The target is a DUF904 domain-containing protein: MNQEQINQALSSAINELTSKLAEELTTKNLLAVQLTAAEQDKQVLSQQNNQLQERVSELEALLDEQTKPEIIEQEGE

The starting design is a 90-residue minibinder: SRPLRQAKSLLNDMKRQYVEYKKRAERLERRNPPTNPLVIQLKAAMKRLKELIDEMEEAVNQENVVGAIAAAEAAIDVFALLFQLMRPLN

In silico complex, binder last:
């Protein structure tokens, strides 16, 4: 019947749109996973950077101690 | 009817997707200058998406399946545009 054919066409159109939206969801979810991975990588690198900065500070302090002038005491008369 | 029931289900799916895209859009807007042309387009696309979902909902409430399909098709195009706008703003 003409009405049943119309309903089938409408249902098919909606099924196609539902599939297109599902494809967009899959794409969005992939992006979200990539973003989470990048944020985790950033956090790891930040922690490594902090550790390296602490090590640099330690080495600079050691170098400063090695290059400080010795205190030479002189007795006055 | 089956087409109307399907349109209601699609509308609900779009509303869920809109909420998720809105969260992401707000995060990207905080991380980027508001004068960035992509941010301006992102804001416009989010506004357009909301308008289209509201149009679809009104069509569904009026049992206007043809109108609901037209609004849904346009909204899906905006979802695809949003993906393209968001990629370079990450």
């Amino acid at each position: 019947m003409n009405q049943e054919q119309i309903n089938q066409a409408l249902s098919s159109a909606i099924n196609e749109l539902t599939s297109k939206l599902a494809e967009e969801l899959t794409t969005k979810n992939l992006l979200a996973v990539q973003l989470t991975a990048a944020e985790q990588d950033k956090q790891v690198l930040s922690q490594q950077n902090n550790q390296l900065q602490e090590r640099v500070s330690e080495l600079e302090a050691l170098l400063d101690e090695q290059t400080k002038p010795e205190i030479i005491e002189q007795e006055g008369e | 009817s089956r087409p109307l029931r399907q349109a209601k289900s699609l509308l609900n799916d779009m509303k869920r997707q809109y909420v998720e895209y809105k969260k992401r859009a707000e995060r990207l807007e905080r991380r980027n200058p508001p004068t960035n042309p992509l941010v301006i387009q992102l804001k416009a696309a989010m506004k357009r998406l909301k308008e289209l979902i509201d149009e679809m909902e009104e069509a569904v409430n009026q049992e206007n399946v043809v109108g609901a399909i037209a609004a849904a098709e346009a909204a899906i195009d905006v979802f695809a545009l949003l993906f393209q706008l968001m990629r370079p703003l990450n």

All structures and binding outcomes here are computed predictions, not measurements.

Q: What does R2K/P3S/L10G/R27K do to the binder's interaction with the target?

A: It is predicted to loosen it greatly. In the starting design's first helix, Pro3 rests against target Asn7 and Leu10, and the binder's own Leu10 meets target Leu17 and Thr18. The variant cannot be placed reliably. Glycine removes a hydrophobic side chain and tends to destabilize helices, a plausible cause among four mutations.

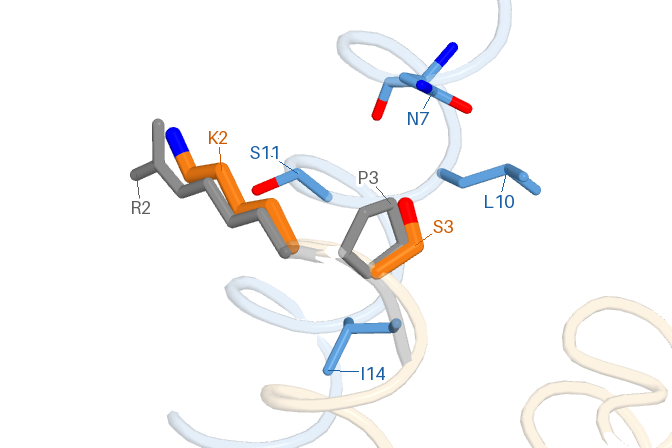
P3S and R2K, laid onto the earlier pose near target Asn7, Leu10, Ser11 and Ile14, with old side chains gray, new ones orange and target residues blue. Throughout, dashed lines are the polar contacts of just the one model drawn; a bond that most other predictions lack is treated as absent in the text.

Q: Is L10Y/E20D/E73G/F79A expected to increase affinity for the target?

A: No, a large decrease is expected, and no dependable complex emerges. In the starting binder's third helix, Glu73 lies against target Leu17 and Phe79 against target Leu21. Glycine and alanine would probably leave those leucines less covered.

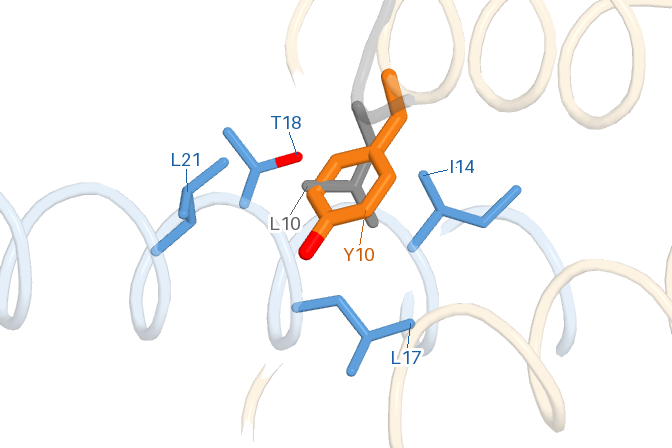
L10Y beside target Ile14, Leu17, Thr18 and Leu21.

Q: Might the Y21R/R27E/V65L/A72L variant bind more poorly?

A: Yes, poorer binding is expected, though its position on the target is uncertain. Binder Tyr21 originally leans on target Lys28, which might repel an arginine. Leucines in place of binder Val65 and Ala72 could also crowd target Leu10 and Leu17.

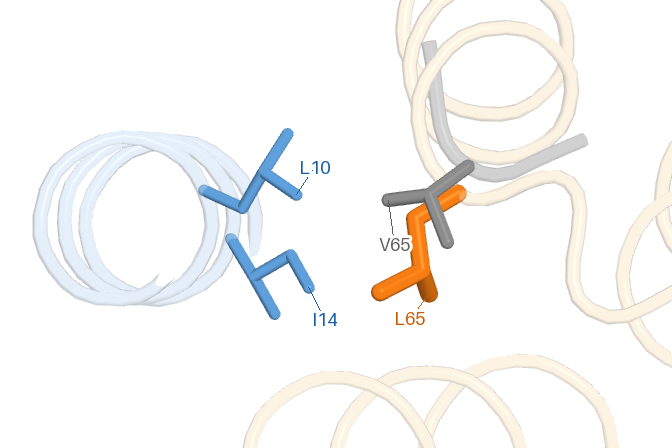
V65L near target Leu10 and Ile14.

Q: Q6Y/Q17Y/F83V/N90L: keep or toss, binding-wise?

A: Toss; predicted binding worsens. In the starting design, Gln6 hydrogen-bonds to target Ser11 and Asn15, while binder Gln17 and Phe83 touch target Leu25 and Leu31, respectively. Tyrosine may be unable to reproduce those hydrogen bonds, but there is no trustworthy structure to check.

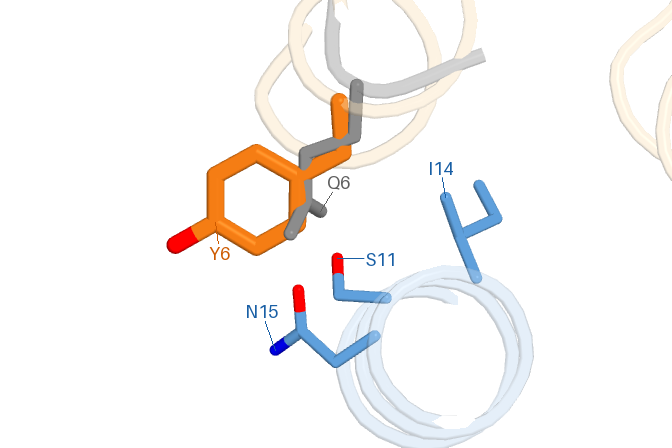
Q6Y with target Ser11, Ile14 and Asn15.

Q: Could R27V/A80H weaken the interaction?

A: Unlikely; it is predicted to strengthen it, and this variant becomes the working design. Binder Ala80, in the third helix, only grazes target Glu24, whereas histidine reaches far enough to rest against it and form a hydrogen bond. Binder position 27 makes no lasting contact before or after.

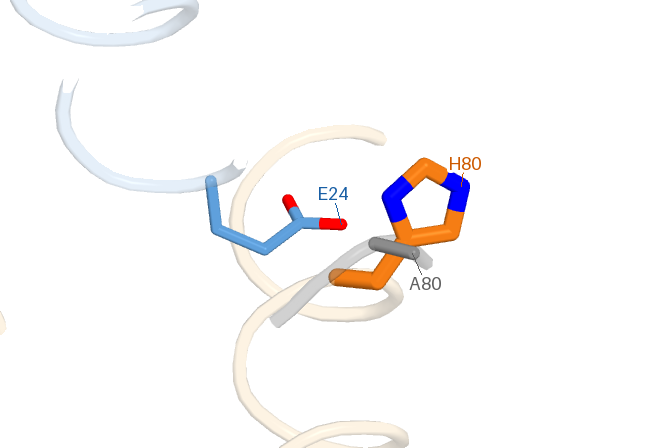
A80H next to target Glu24.

Q: What does V27R do to the interaction?

A: Nothing notable; the modelled interaction holds. The restored arginine has no stable partner on the target, although binder Asn90 picks up target Leu35. Since this variant differs from the start only by A80H, the histidine appears to account for the previous gain. The working design retains Val27.

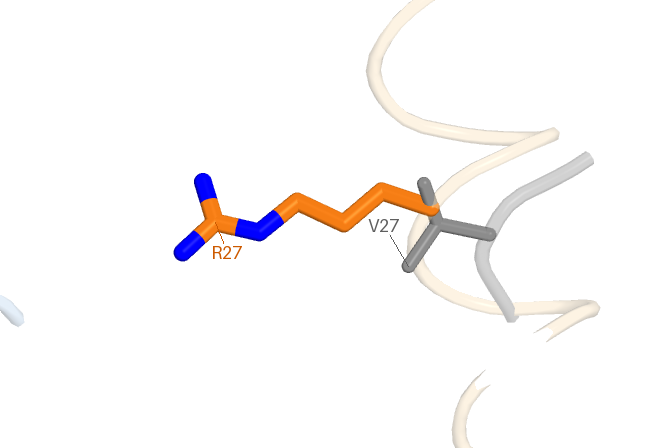
V27R, with no target residue close enough to draw.

Q: Is F79V/H80Y/F83V/R87V expected to raise affinity?

A: No, a decrease is expected. Binder Tyr80 still touches target Glu24 but lacks the histidine's hydrogen bond. The valines at binder positions 79 and 83 lose target Leu21 and Leu31, respectively, although binder Val87 now reaches Leu31. Both the missing bond and the shorter side chains may contribute.

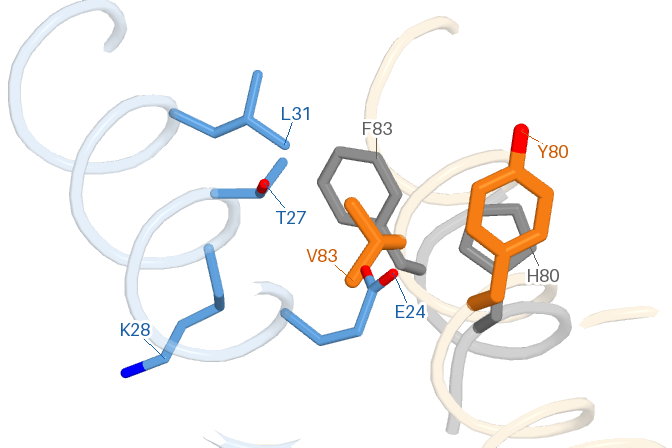
F83V and H80Y facing target Glu24, Thr27, Lys28 and Leu31.

Q: Might the Q17E variant bind more poorly?

A: No, predicted binding is similar, and Gln17 stays. Binder Glu17 maintains the contact with target Leu25 and adds a salt bridge to target Lys28. Such a charge pair may repay little more than the cost of drawing both groups out of water.

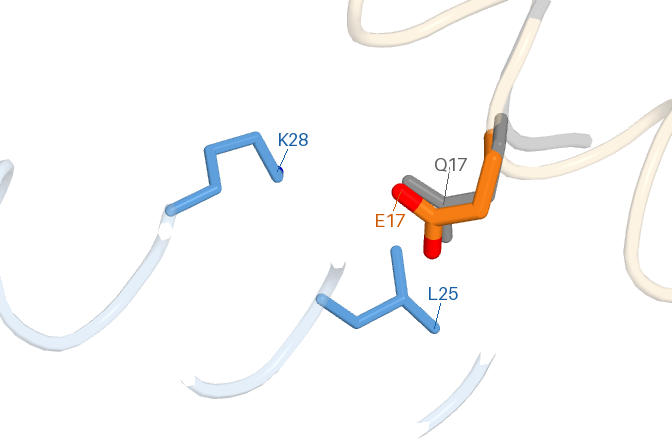
Q17E alongside target Leu25 and Lys28.

Q: Q17Y/E73F: keep or toss?

A: Toss; computed binding is much worse, with no reliable placement. Binder Gln17 and Glu73 lie against target Leu25 and Leu17, respectively. Aromatic rings might seem natural partners for leucines, but they may be too bulky here, and the two mutations cannot be judged separately.

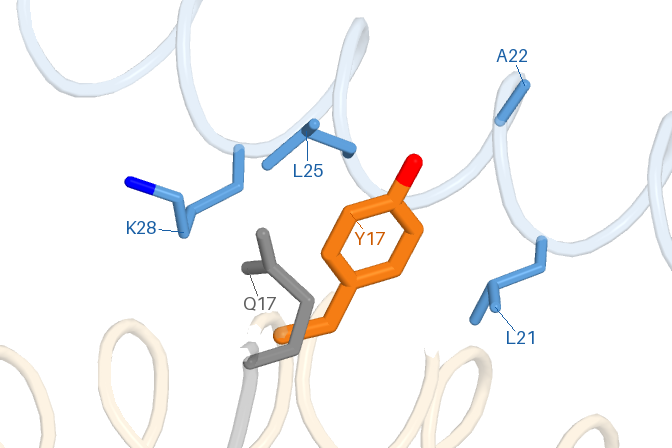
Q17Y among target Leu21, Ala22, Leu25 and Lys28.

Q: Could M14F weaken the interaction?

A: Unlikely; it is predicted to stay similar. Phenylalanine in the binder's first helix settles against target Leu21, which methionine only brushes, but binder Ile76 loses its contact with that same leucine. One contact seems to replace another, and Met14 stays.

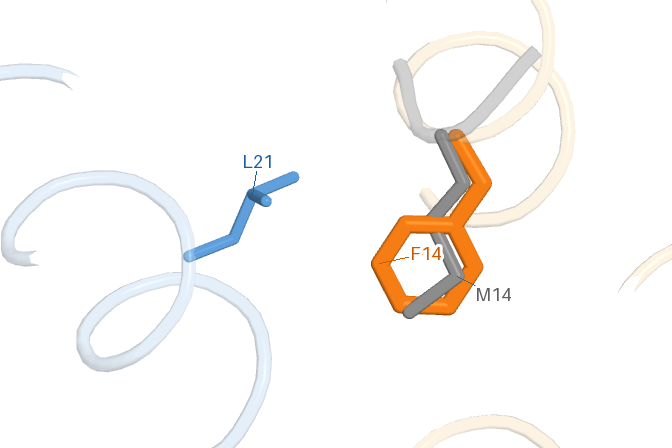
M14F beside target Leu21.

Q: What does Q6S/Q17L do to the interaction?

A: It loosens the modelled interaction. Binder Ser6 still touches target Ile14 but makes neither of glutamine's hydrogen bonds to target Ser11 and Asn15. Binder Leu17 spreads across target Leu21, Leu25 and Lys28. That extra packing may fail to offset a serine too short to reach its polar partners.

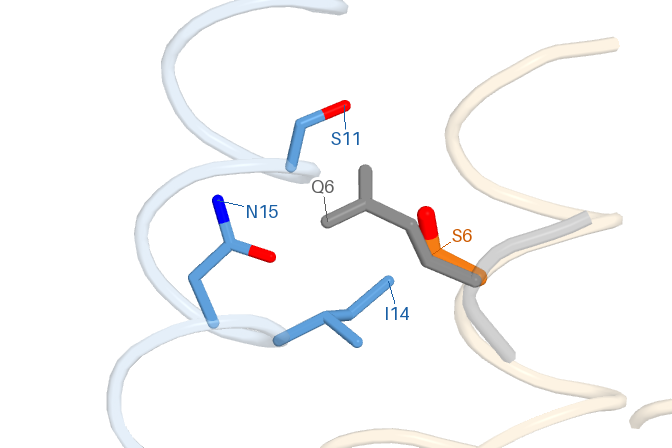
Q6S near target Ser11, Ile14 and Asn15.

Q: Is R2T/Q6L/L10F/I76W expected to increase affinity?

A: No, a steep drop is expected, and the bound arrangement is unresolved. Binder Ile76 fits against target Leu17, Lys20 and Leu21, where tryptophan may be too large. Leucine also cannot supply the side-chain hydrogen bonds of binder Gln6, so several causes are possible.

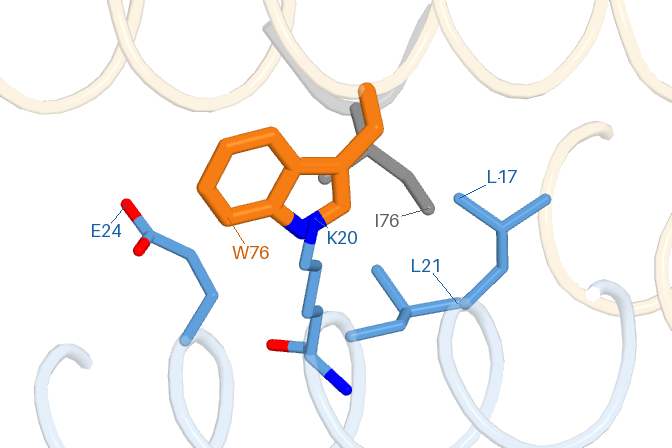
I76W with target Leu17, Lys20, Leu21 and Glu24.

Q: Might the D13T variant bind more poorly?

A: No, it is predicted to bind better, and D13T joins the working design. Both aspartate and threonine at this first-helix position only skim target Leu21, and the one added contact is distant, between binder Asn90 and target Leu35. The contacts do not readily explain the gain, though removing a charge beside a hydrophobic surface may help.

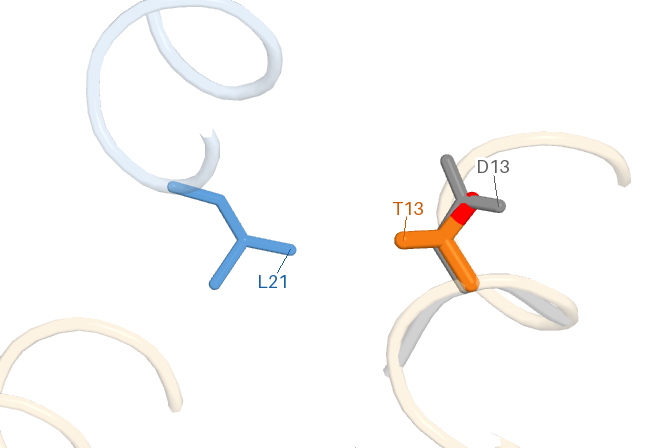
D13T near target Leu21.

Q: Q17E, now alongside Thr13: keep or toss?

A: Either; predicted binding is about the same. Binder Gln17 now hydrogen-bonds to target Lys28, and glutamate exchanges that bond for a salt bridge while still touching target Leu25. The two polar interactions seem comparable, and the working design keeps glutamine.

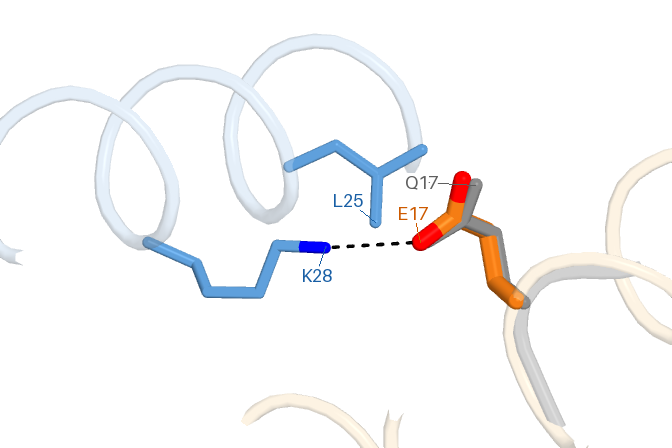
Q17E facing target Leu25 and Lys28.

Q: Could R24I/V27R/F83N/N90I weaken the interaction?

A: Unlikely; a stronger interaction is predicted, and all four mutations enter the working design. On the binder's first helix, Ile24 rests on target Lys28, which the former arginine may have repelled. Binder Arg27 now lies along target Leu35, hydrogen-bonds to Thr36 and forms a salt bridge with Glu39.

On the binder's third helix, Asn83 keeps phenylalanine's contacts with target Thr27 and Leu31 and adds hydrogen bonds to the side chain and backbone of target Glu24. Ile90, at the binder's tip, covers target Leu31, Gln34 and Leu35. Binder Tyr21 also gains a bond to the target Glu24 backbone, and binder Leu28 and Arg31 reach target Leu35. No single mutation can take the credit; V27R alone changes little in the earlier variant, so its new contacts probably depend on the other changes.

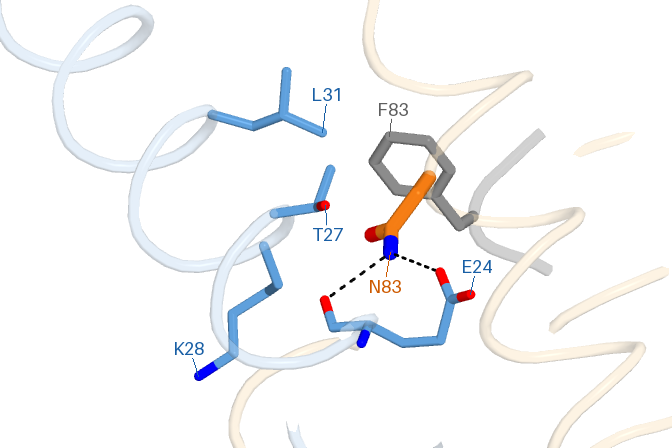
F83N among target Glu24, Thr27, Lys28 and Leu31.

Q: What does Q6N/L10W/T13Y/R31H do to the interaction?

A: It is predicted to loosen it sharply. Binder Trp10 and Tyr13 touch more of the target than their predecessors, and the tryptophan even hydrogen-bonds to target Thr18. However, binder Asn6 lacks the bonds to target Ser11 and Asn15, and binder His31 gives up target Leu35 and Ala38 while bonding to Glu39. Binder Tyr21 also loses its bond to the target backbone. The large rings may make local contacts at the expense of the overall fit.

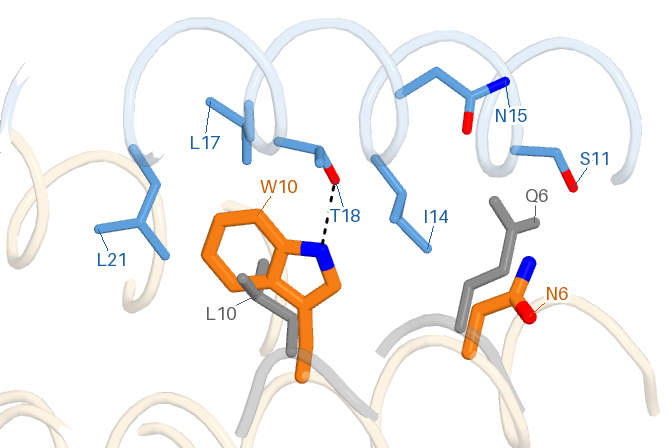
L10W and Q6N along target Ser11, Ile14, Asn15, Leu17, Thr18 and Leu21.

Q: Is Y21W/F79H/N83H/I90L expected to raise affinity?

A: No, a decrease is expected. Binder His79 and Leu90 keep the same target neighbors as before, but binder Trp21 and His83 lose the hydrogen bonds that tyrosine and asparagine make to target Glu24. With packing largely preserved, those bonds are a likely, though unisolated, explanation.

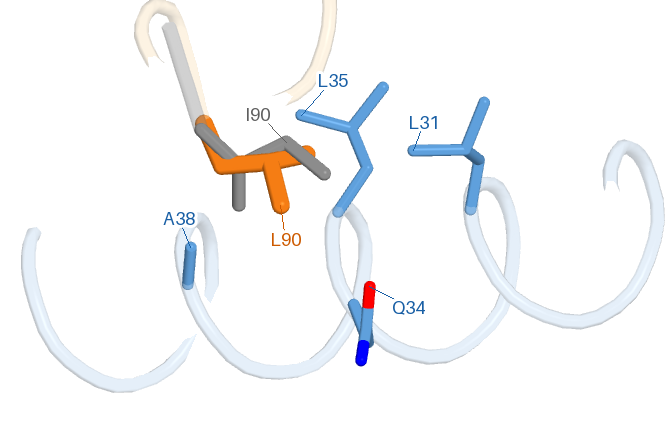
I90L beside target Leu31, Gln34, Leu35 and Ala38.

Q: Might the R31E variant bind more poorly?

A: No, similar binding is expected, and Arg31 stays. The binder's arginine lies across target Leu35, Ala38 and Glu39, whereas glutamate forms a salt bridge with target Lys42 instead. With both an acid and a base nearby on the target, this edge of the interface seems to accept either charge.

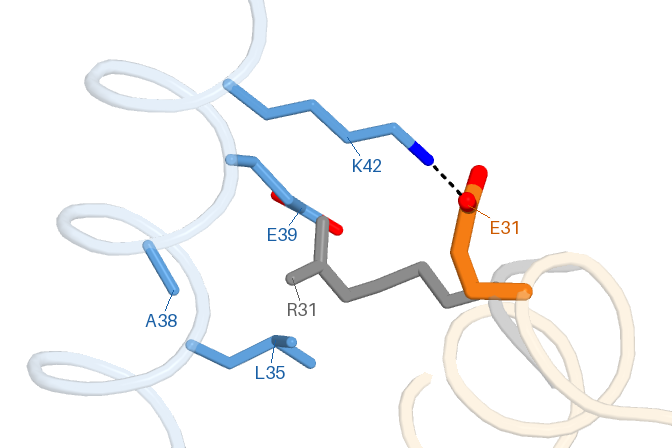
R31E near target Leu35, Ala38, Glu39 and Lys42.

Q: R2Q/I24W/R27A/N83S: keep or toss?

A: Toss; predicted binding worsens greatly. Binder Ala27 loses the arginine's hold on target Leu35, Thr36 and Glu39, and binder Ser83 scarcely reaches target Glu24, Thr27 or Leu31. Binder Trp24 adds a contact with target Ala32, but binder Gln17 loses its bond to target Lys28. Shortening two well-connected polar side chains probably matters, and tryptophan's bulk may add to the cost.

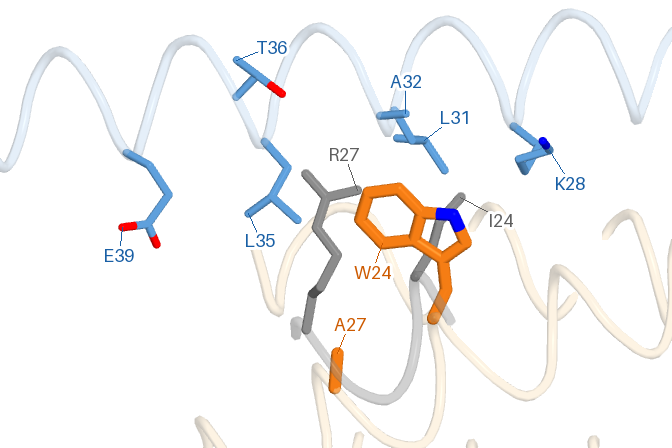
I24W and R27A with target Lys28, Leu31, Ala32, Leu35, Thr36 and Glu39.

The best design overall carries D13T/R24I/A80H/F83N/N90I, with position 27 back at its original arginine. It is predicted to bind far better than the start, and its interface is modelled with confidence.

Its sequence is: SRPLRQAKSLLNTMKRQYVEYKKIAERLERRNPPTNPLVIQLKAAMKRLKELIDEMEEAVNQENVVGAIAAAEAAIDVFHLLNQLMRPLI

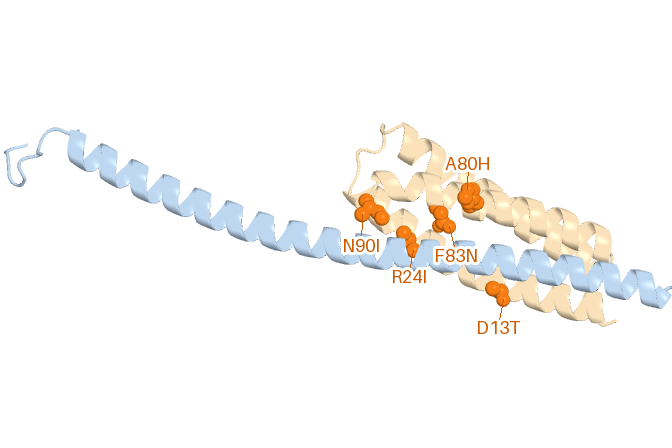
The whole final complex, with the target pale blue, the binder pale orange and side chains that differ from the start as orange spheres.

The predictions favor a binder that lays two helices along the target's helix and covers its hydrophobic stripe of Leu10, Ile14, Leu17, Leu21, Leu31 and Leu35. Nonpolar side chains do much of this: binder Pro3, Val65 and Ile69 at one end, Met14, Ile76 and Phe79 in the middle, and Leu28, Met86 and Ile90 at the other end.

Beside that stripe, they favor polar side chains of the right reach. The clearest case is binder His80, bonding to target Glu24. Variants with several mutations also support binder Tyr21 and Asn83 at that same glutamate, binder Gln6 at target Ser11 and Asn15, and binder Arg27 at target Thr36 and Glu39. Threonine is preferred to aspartate at binder position 13, and an uncharged isoleucine at binder position 24 appears to suit target Lys28.

The predictions argue against shortening those polar side chains, replacing binder Leu10 or Phe79, or adding several large aromatic residues at once, although this evidence all comes from combined mutations. New salt bridges at binder positions 17 and 31, or a ring at position 14, are tolerated but bring no predicted gain.